# Mutating an antibody Fv against the thioesterase THEM4

The target was the acyl-coenzyme A thioesterase THEM4 from Paenibacillaceae. The site comprised its N-terminal loop, the following helix, and neighboring strands and loops, a surface rich in charged side chains.

Target sequence: MDTANGRSRMEHLSEIARNTFWGYVGCELEFMDEKKVIVTLDVREHHLNLIGILHGGVHTTLLDSAMGIIAMAARPGEDVVTSSMNVHFTSPVRIGKVTVIAEILHTSGKTITTQGTLRSADDTLCALATASFRIIEKKA

Starting Fv: VH: QVQLQESGPGLVKPSETLSLTCTVSGFPVSYSSWHWVRQAPGKGLEWLGVIYDEGGTAYNTPFTSRLTISVDTSKNQFSLKLSSVTAADTAVYYCARSLNLALTHWGQGTLVTVSS VL: EIVLTQSPDFQSVTPKEKVTITCRASQSVKDYLHWYQQKPDQSPKLLIKHANTLQSGIPSRFSGSGSGTDFTLTINSLEAEDAATYYCQQSKDDPYTFGQGTKLEIK

Numbering ran sequentially along each chain rather than by an antibody scheme. All structures and changes in binding came from computation, and none was measured. Each variant was built from and compared with the best design so far, called the incumbent.

## VH Asn100 to Asp, VL Asp93 to Thr

Mutating VH Asn100 to Asp and VL Asp93 to Thr was computed to be favorable. In CDR-H3, asparagine had only grazed the target, whereas aspartate packed against target Ser14 and formed a salt bridge with Arg18, despite lying near the like-charged Glu28. In CDR-L3, threonine made no lasting contact. The new bridge plausibly helped, although neither mutation was tested alone. Both were carried forward.

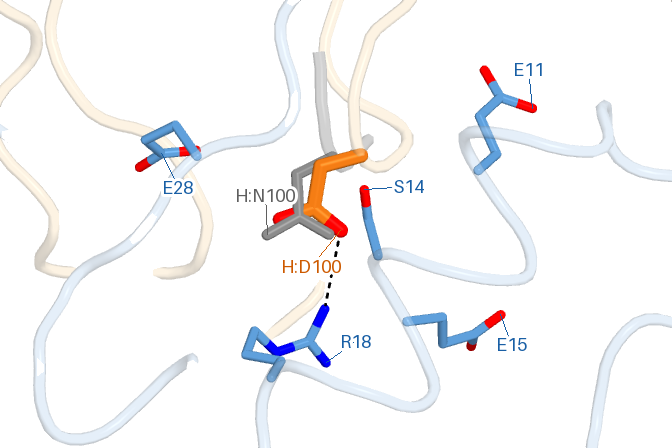
VH Asn100 to Asp, with the old side chain gray, the new one orange, and target residues including Ser14, Arg18 and Glu28 blue. In every panel, a dashed line is a polar contact in that particular model; the text counts only contacts that most of the models share.

## VH Asp53 to Ser, VL Ser91 to Leu

With VH Asp53 to Ser and VL Ser91 to Leu, predicted affinity was far lower. Asp53 in CDR-H2 had rested against target Ser8 and Arg9 and hydrogen-bonded to the Arg9 backbone, while Ser91 in CDR-L3 had only brushed target Arg7. The variant could not be placed reliably, leaving its contacts unknown.

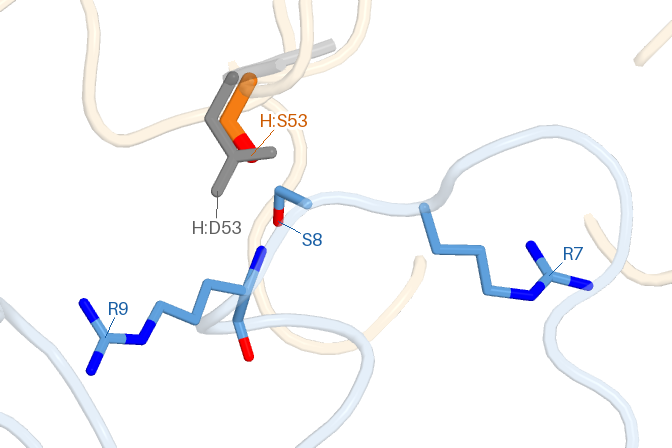
VH Asp53 to Ser, overlaid on the incumbent's pose beside target Arg7, Ser8 and Arg9.

## VH Phe27 to Ile, VL Tyr32 to Thr

Together, VH Phe27 to Ile and VL Tyr32 to Thr were expected to reduce affinity. Isoleucine preserved the CDR-H1 contact with target Phe31. In CDR-L1, however, threonine lost tyrosine's packing and hydrogen bond with target Glu15, probably because it was too short to reach.

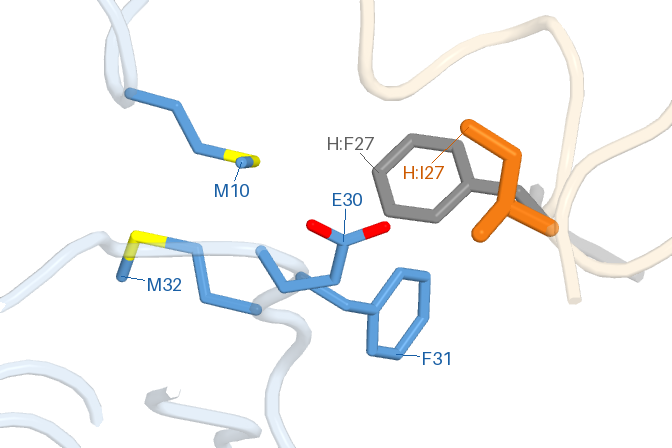
VH Phe27 to Ile beside target Met10, Glu30, Phe31 and Met32.

## VH Asp53 to Gly

The single mutation VH Asp53 to Gly was computed to be strongly unfavorable. No dependable pose emerged, but this variant isolated the importance of the aspartate. Glycine removed the side chain lying against target Ser8 and Arg9 and may also have loosened CDR-H2.

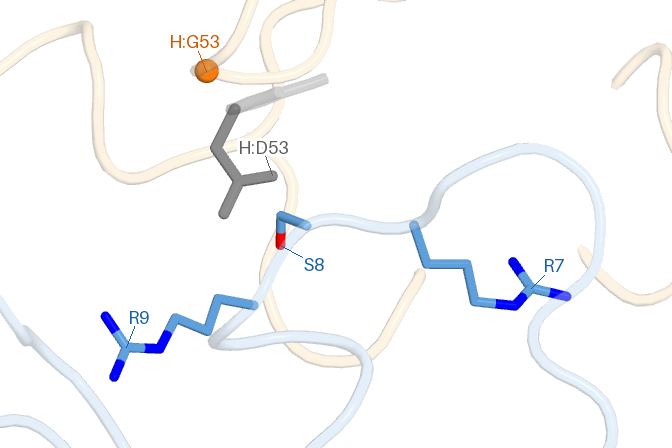
VH Asp53 to Gly, overlaid on the incumbent's pose near target Arg7, Ser8 and Arg9.

## VH Tyr31 to His, VL His50 to Asp

Predicted affinity was much lower after VH Tyr31 to His and VL His50 to Asp. Tyr31 in CDR-H1 had packed against target Asp33 and Glu34, hydrogen-bonding to the latter, and His50 in CDR-L2 had leaned on target Arg18. The new complex was too uncertain to show which change mattered.

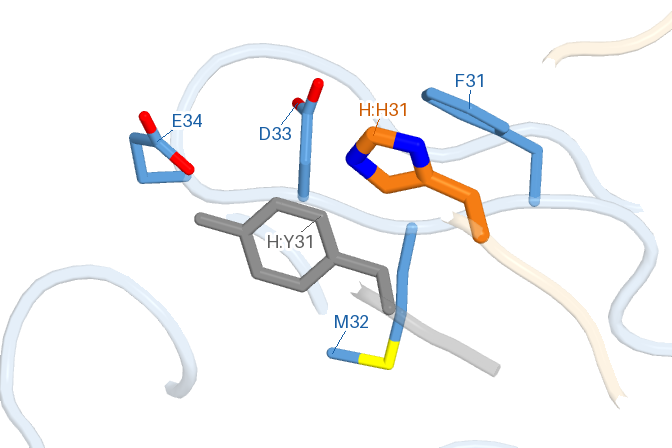
VH Tyr31 to His near target Phe31, Asp33 and Glu34.

## VH Tyr52 to Glu, VH Glu54 to Leu

Two CDR-H2 mutations, VH Tyr52 to Glu and Glu54 to Leu, were expected to enhance affinity greatly. Tyrosine had lain against target Gly6 and Arg7; glutamate kept the Arg7 packing and added a salt bridge to it. Position 54, previously without a stable contact, now packed against target Arg9, whose long aliphatic stem can suit leucine. VH Asp53 also gained a salt bridge with that arginine. A better fit to both arginines likely explained the gain, and this variant became the incumbent.

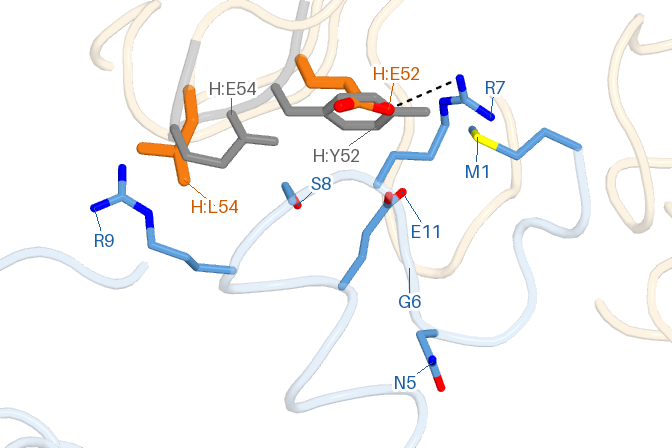
VH Tyr52 to Glu and Glu54 to Leu with target Gly6, Arg7, Ser8 and Arg9.

## VH Tyr31 to Arg, VH Asp53 to Tyr

Combining VH Tyr31 to Arg with VH Asp53 to Tyr was computed to be highly unfavorable. The replaced residues had supplied a hydrogen bond to target Glu34 and the salt bridge to target Arg9. Arginine might have seemed suited to the acidic target Asp33 and Glu34, but no trustworthy pose was available to judge that pairing.

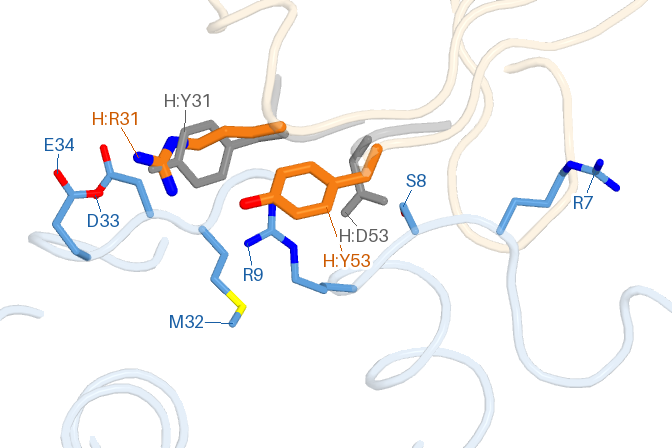
VH Tyr31 to Arg and Asp53 to Tyr, overlaid on the incumbent's pose with target Arg9, Asp33 and Glu34.

## VH Ser30 to Tyr, VL Lys92 to Asn

For VH Ser30 to Tyr with VL Lys92 to Asn, predicted affinity was lower. Tyrosine in CDR-H1, like serine, scarcely reached target Arg9. Asparagine in CDR-L3 retained backbone hydrogen bonding with target Thr3 but lost the salt bridge to Asp2, suggesting that lysine's charge had been useful.

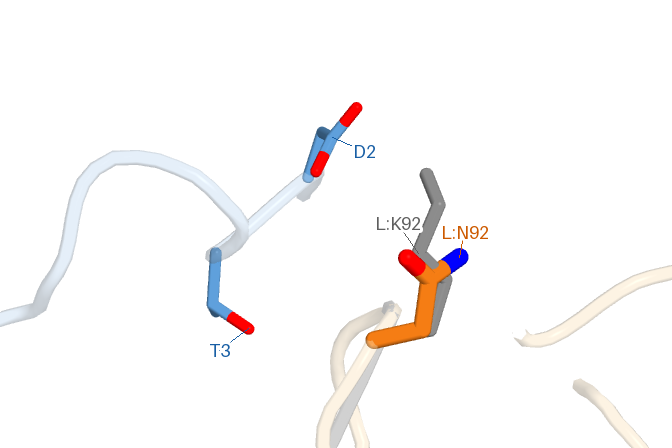
VL Lys92 to Asn beside target Asp2 and Thr3.

## VH Ser33 to Arg

On its own, VH Ser33 to Arg was expected to reduce affinity sharply. This CDR-H1 serine had hydrogen-bonded to the backbone of target Arg7. The variant's placement was unreliable, but a long, positive side chain probably fitted poorly so close to that arginine-bearing loop.

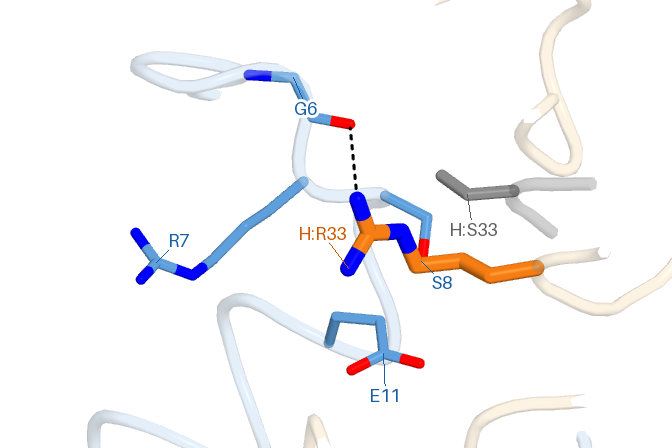
VH Ser33 to Arg near target Gly6, Arg7, Ser8 and Glu11.

## VH Glu52 to Asn

Predicted affinity was higher with VH Glu52 to Asn. The salt bridge to target Arg7 disappeared, but asparagine hydrogen-bonded to the target backbone at Asn5 and Arg7 and packed against Gly6 and Arg7. VH Ser33 traded its Arg7 backbone bond for bonds to target Gly6, Ser8 and Glu11. An amide both donates and accepts hydrogen bonds, which may have suited this exposed backbone better than a carboxylate. The mutation was kept.

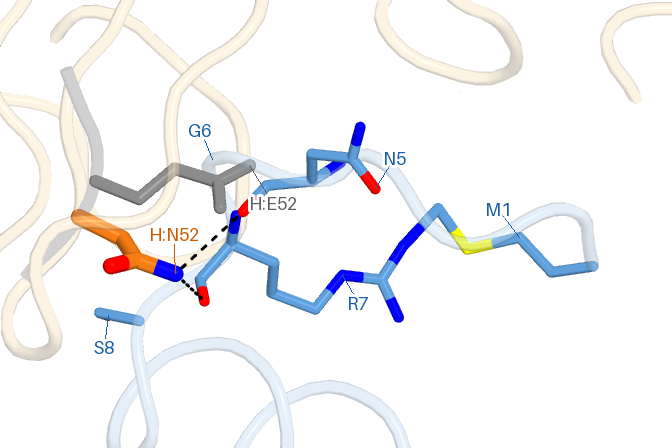
VH Glu52 to Asn with target Asn5, Gly6, Arg7 and Ser8.

## VL Thr93 to Lys, VL Tyr96 to Met

The CDR-L3 pair VL Thr93 to Lys and Tyr96 to Met was computed to be very unfavorable. Neither position held the target firmly before or after, although VH Asp100 lost its packing against target Ser14. The contacts did not explain so large an effect.

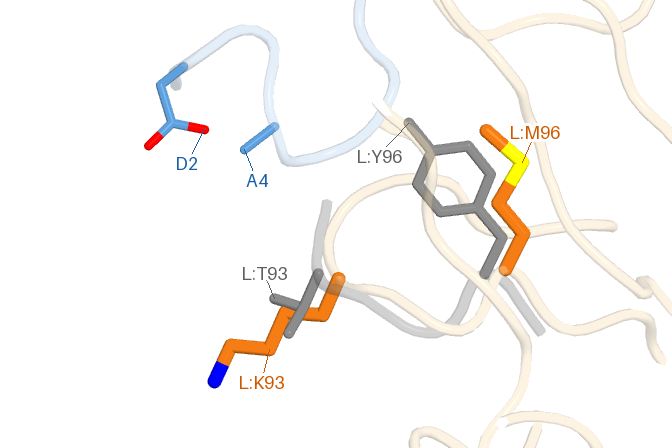
VL Thr93 to Lys and Tyr96 to Met with target Asp2 and Ala4.

## VH Leu99 to Tyr, VL Leu54 to Arg

Introducing VH Leu99 to Tyr and VL Leu54 to Arg was expected to reduce affinity. In CDR-H3, tyrosine replaced glancing contacts with packing and hydrogen bonds at target Ser14, Glu28 and Leu29. In CDR-L2, arginine kept a backbone hydrogen bond to target Arg44 but brought like charges together. That repulsion, or contacts lost by VH Arg97, VH Asp100 and VL Ser56, may have outweighed the additions.

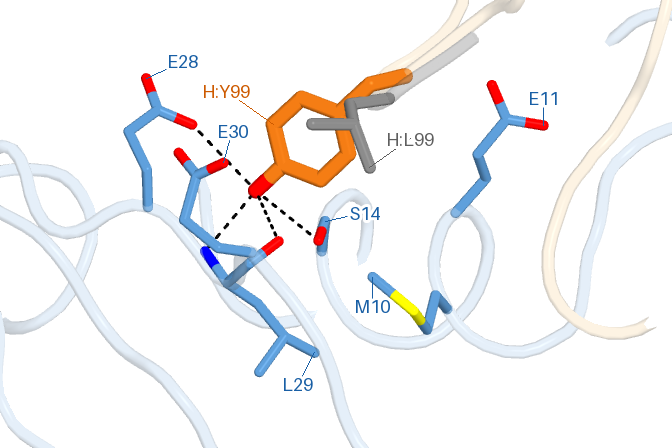
VH Leu99 to Tyr among target Glu11, Ser14, Glu28 and Leu29.

## VH Asn52 to Tyr, VL Lys92 to Asn

After VH Asn52 to Tyr and VL Lys92 to Asn, predicted affinity was far lower. Tyrosine bonded to the target backbone at Gly6 instead of Asn5 and Arg7, and the VL mutation again removed the salt bridge to target Asp2. Both changes could have contributed.

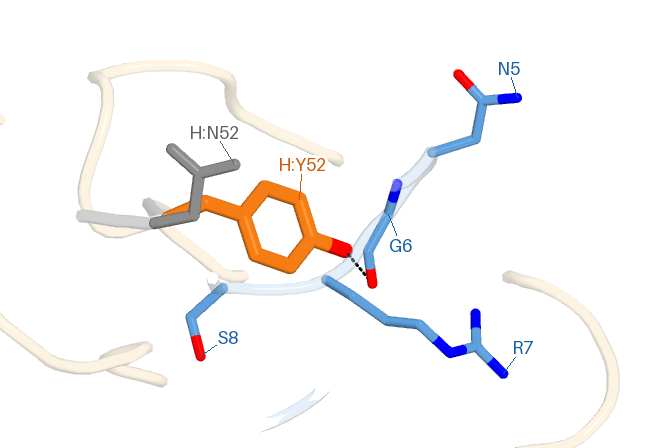
VH Asn52 to Tyr beside target Asn5, Gly6, Arg7 and Ser8.

## VH Asn52 to Tyr, VL Ser56 to Gln

Pairing VH Asn52 to Tyr with VL Ser56 to Gln was computed to be strongly unfavorable. Glutamine in CDR-L2 kept contact with target Asp42 and reached Lys97. Tyrosine still lay against target Gly6 and Arg7 but lacked asparagine's hydrogen bonds. Two large setbacks sharing this tyrosine implicated it, without isolating it.

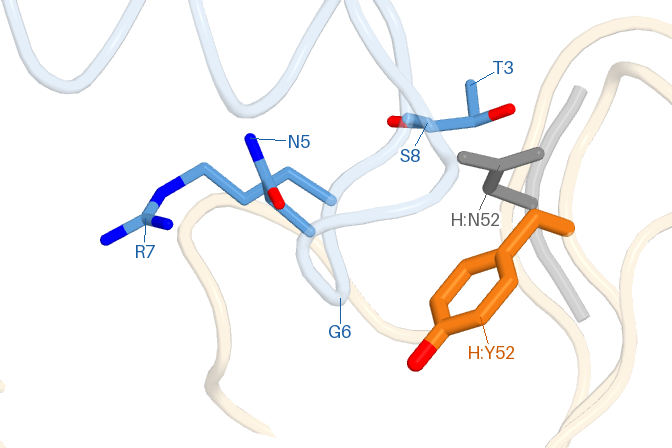
VH Asn52 to Tyr near target Thr3, Asn5, Gly6 and Arg7.

## VH Val50 to Gln, VL Tyr32 to Met

The variant carrying VH Val50 to Gln and VL Tyr32 to Met had lower predicted affinity. Glutamine in CDR-H2 stayed against target Gly6 and added a bond to its backbone. Methionine, lacking tyrosine's hydroxyl, lost hydrogen bonds to target Glu15 and Arg18, which may have cost more than glutamine gained.

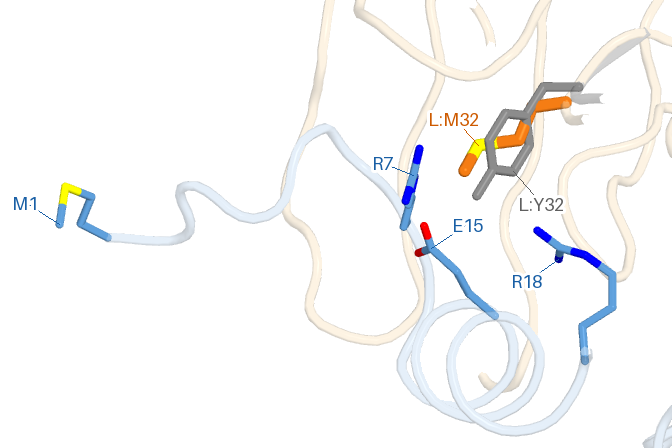
VL Tyr32 to Met with target Arg7, Glu15 and Arg18.

## VH Ser98 to Lys, VH Asp100 to Arg

In CDR-H3, VH Ser98 to Lys and Asp100 to Arg were expected to reduce affinity severely. Lysine replaced a hydrogen bond to target Glu11 with a salt bridge, and arginine paired with target Glu28, where aspartate had faced a like charge. However, VH Asn52 lost its packing against the target loop, and VH Tyr31 its bond to target Glu34. The longer side chains may have disturbed the wider fit.

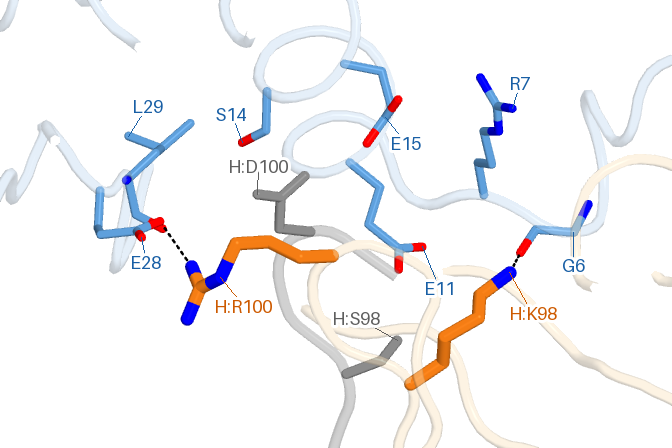
VH Ser98 to Lys and Asp100 to Arg near target Gly6, Glu11 and Glu28.

## VH Asn52 to Asp, VH Leu101 to Phe

Mutating VH Asn52 to Asp and Leu101 to Phe was computed to be highly unfavorable. Phenylalanine in CDR-H3 kept leucine's contacts and reached target Glu15. Aspartate lost the bonds to the target backbone at Asn5 and Arg7, consistent with its lack of a side-chain donor, although phenylalanine's bulk could also have mattered.

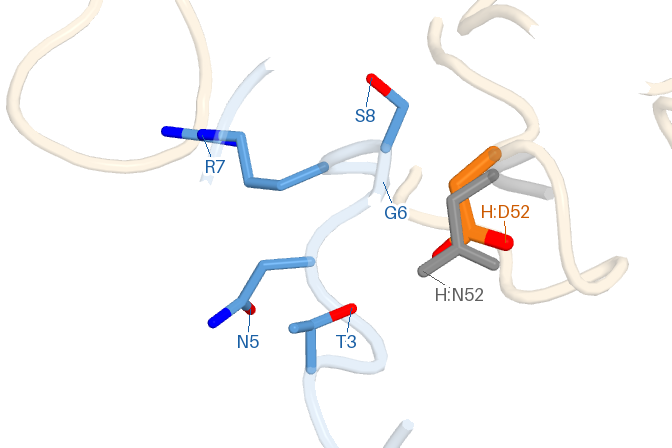
VH Asn52 to Asp beside target Asn5, Gly6 and Arg7.

## The resulting design and what the target favored

The best design carried VH Tyr52 to Asn (by way of Glu), VH Glu54 to Leu, VH Asn100 to Asp and VL Asp93 to Thr. Its predicted affinity was far higher than the starting Fv's, and its interface was modelled with moderate confidence.

Final Fv: VH: QVQLQESGPGLVKPSETLSLTCTVSGFPVSYSSWHWVRQAPGKGLEWLGVINDLGGTAYNTPFTSRLTISVDTSKNQFSLKLSSVTAADTAVYYCARSLDLALTHWGQGTLVTVSS VL: EIVLTQSPDFQSVTPKEKVTITCRASQSVKDYLHWYQQKPDQSPKLLIKHANTLQSGIPSRFSGSGSGTDFTLTINSLEAEDAATYYCQQSKTDPYTFGQGTKLEIK

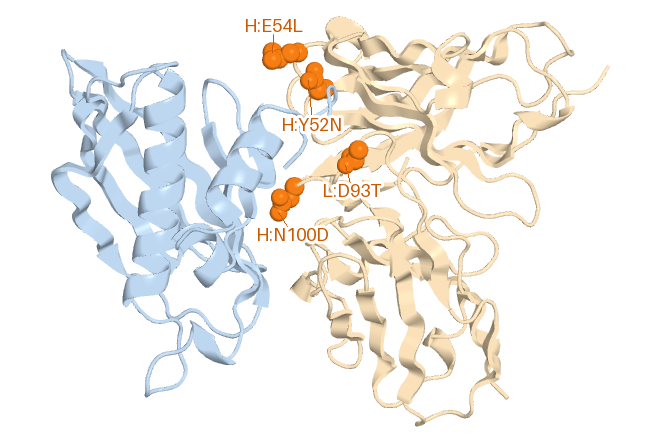
The whole final complex, with the target pale blue, the binder pale orange, and side chains differing from the start as orange spheres.

The predictions favored compact polar side chains against the target's N-terminal loop and the start of its helix. Single mutations gave the clearest support to VH Ser33, Asn52 and Asp53, all of which bonded to the target backbone. Asp53 also paired with target Arg9, against which VH Leu54 packed.

Evidence elsewhere came from paired mutations and was less direct. It favored tyrosines at VH 31, facing target Glu34, and VL 32, facing target Glu15 and Arg18, along with a positive residue at VL 92 for target Asp2. In CDR-H3, it supported keeping the short VH Ser98 and Asp100 against target Glu11 and Ser14.

The predictions argued against arginine at VH 33, replacing VH Asp53, or exchanging the amide at VH 52, and more tentatively against positive charge beside target Arg44. Extra salt bridges or hydrogen bonds were no guarantee of higher predicted affinity when established contacts were lost elsewhere.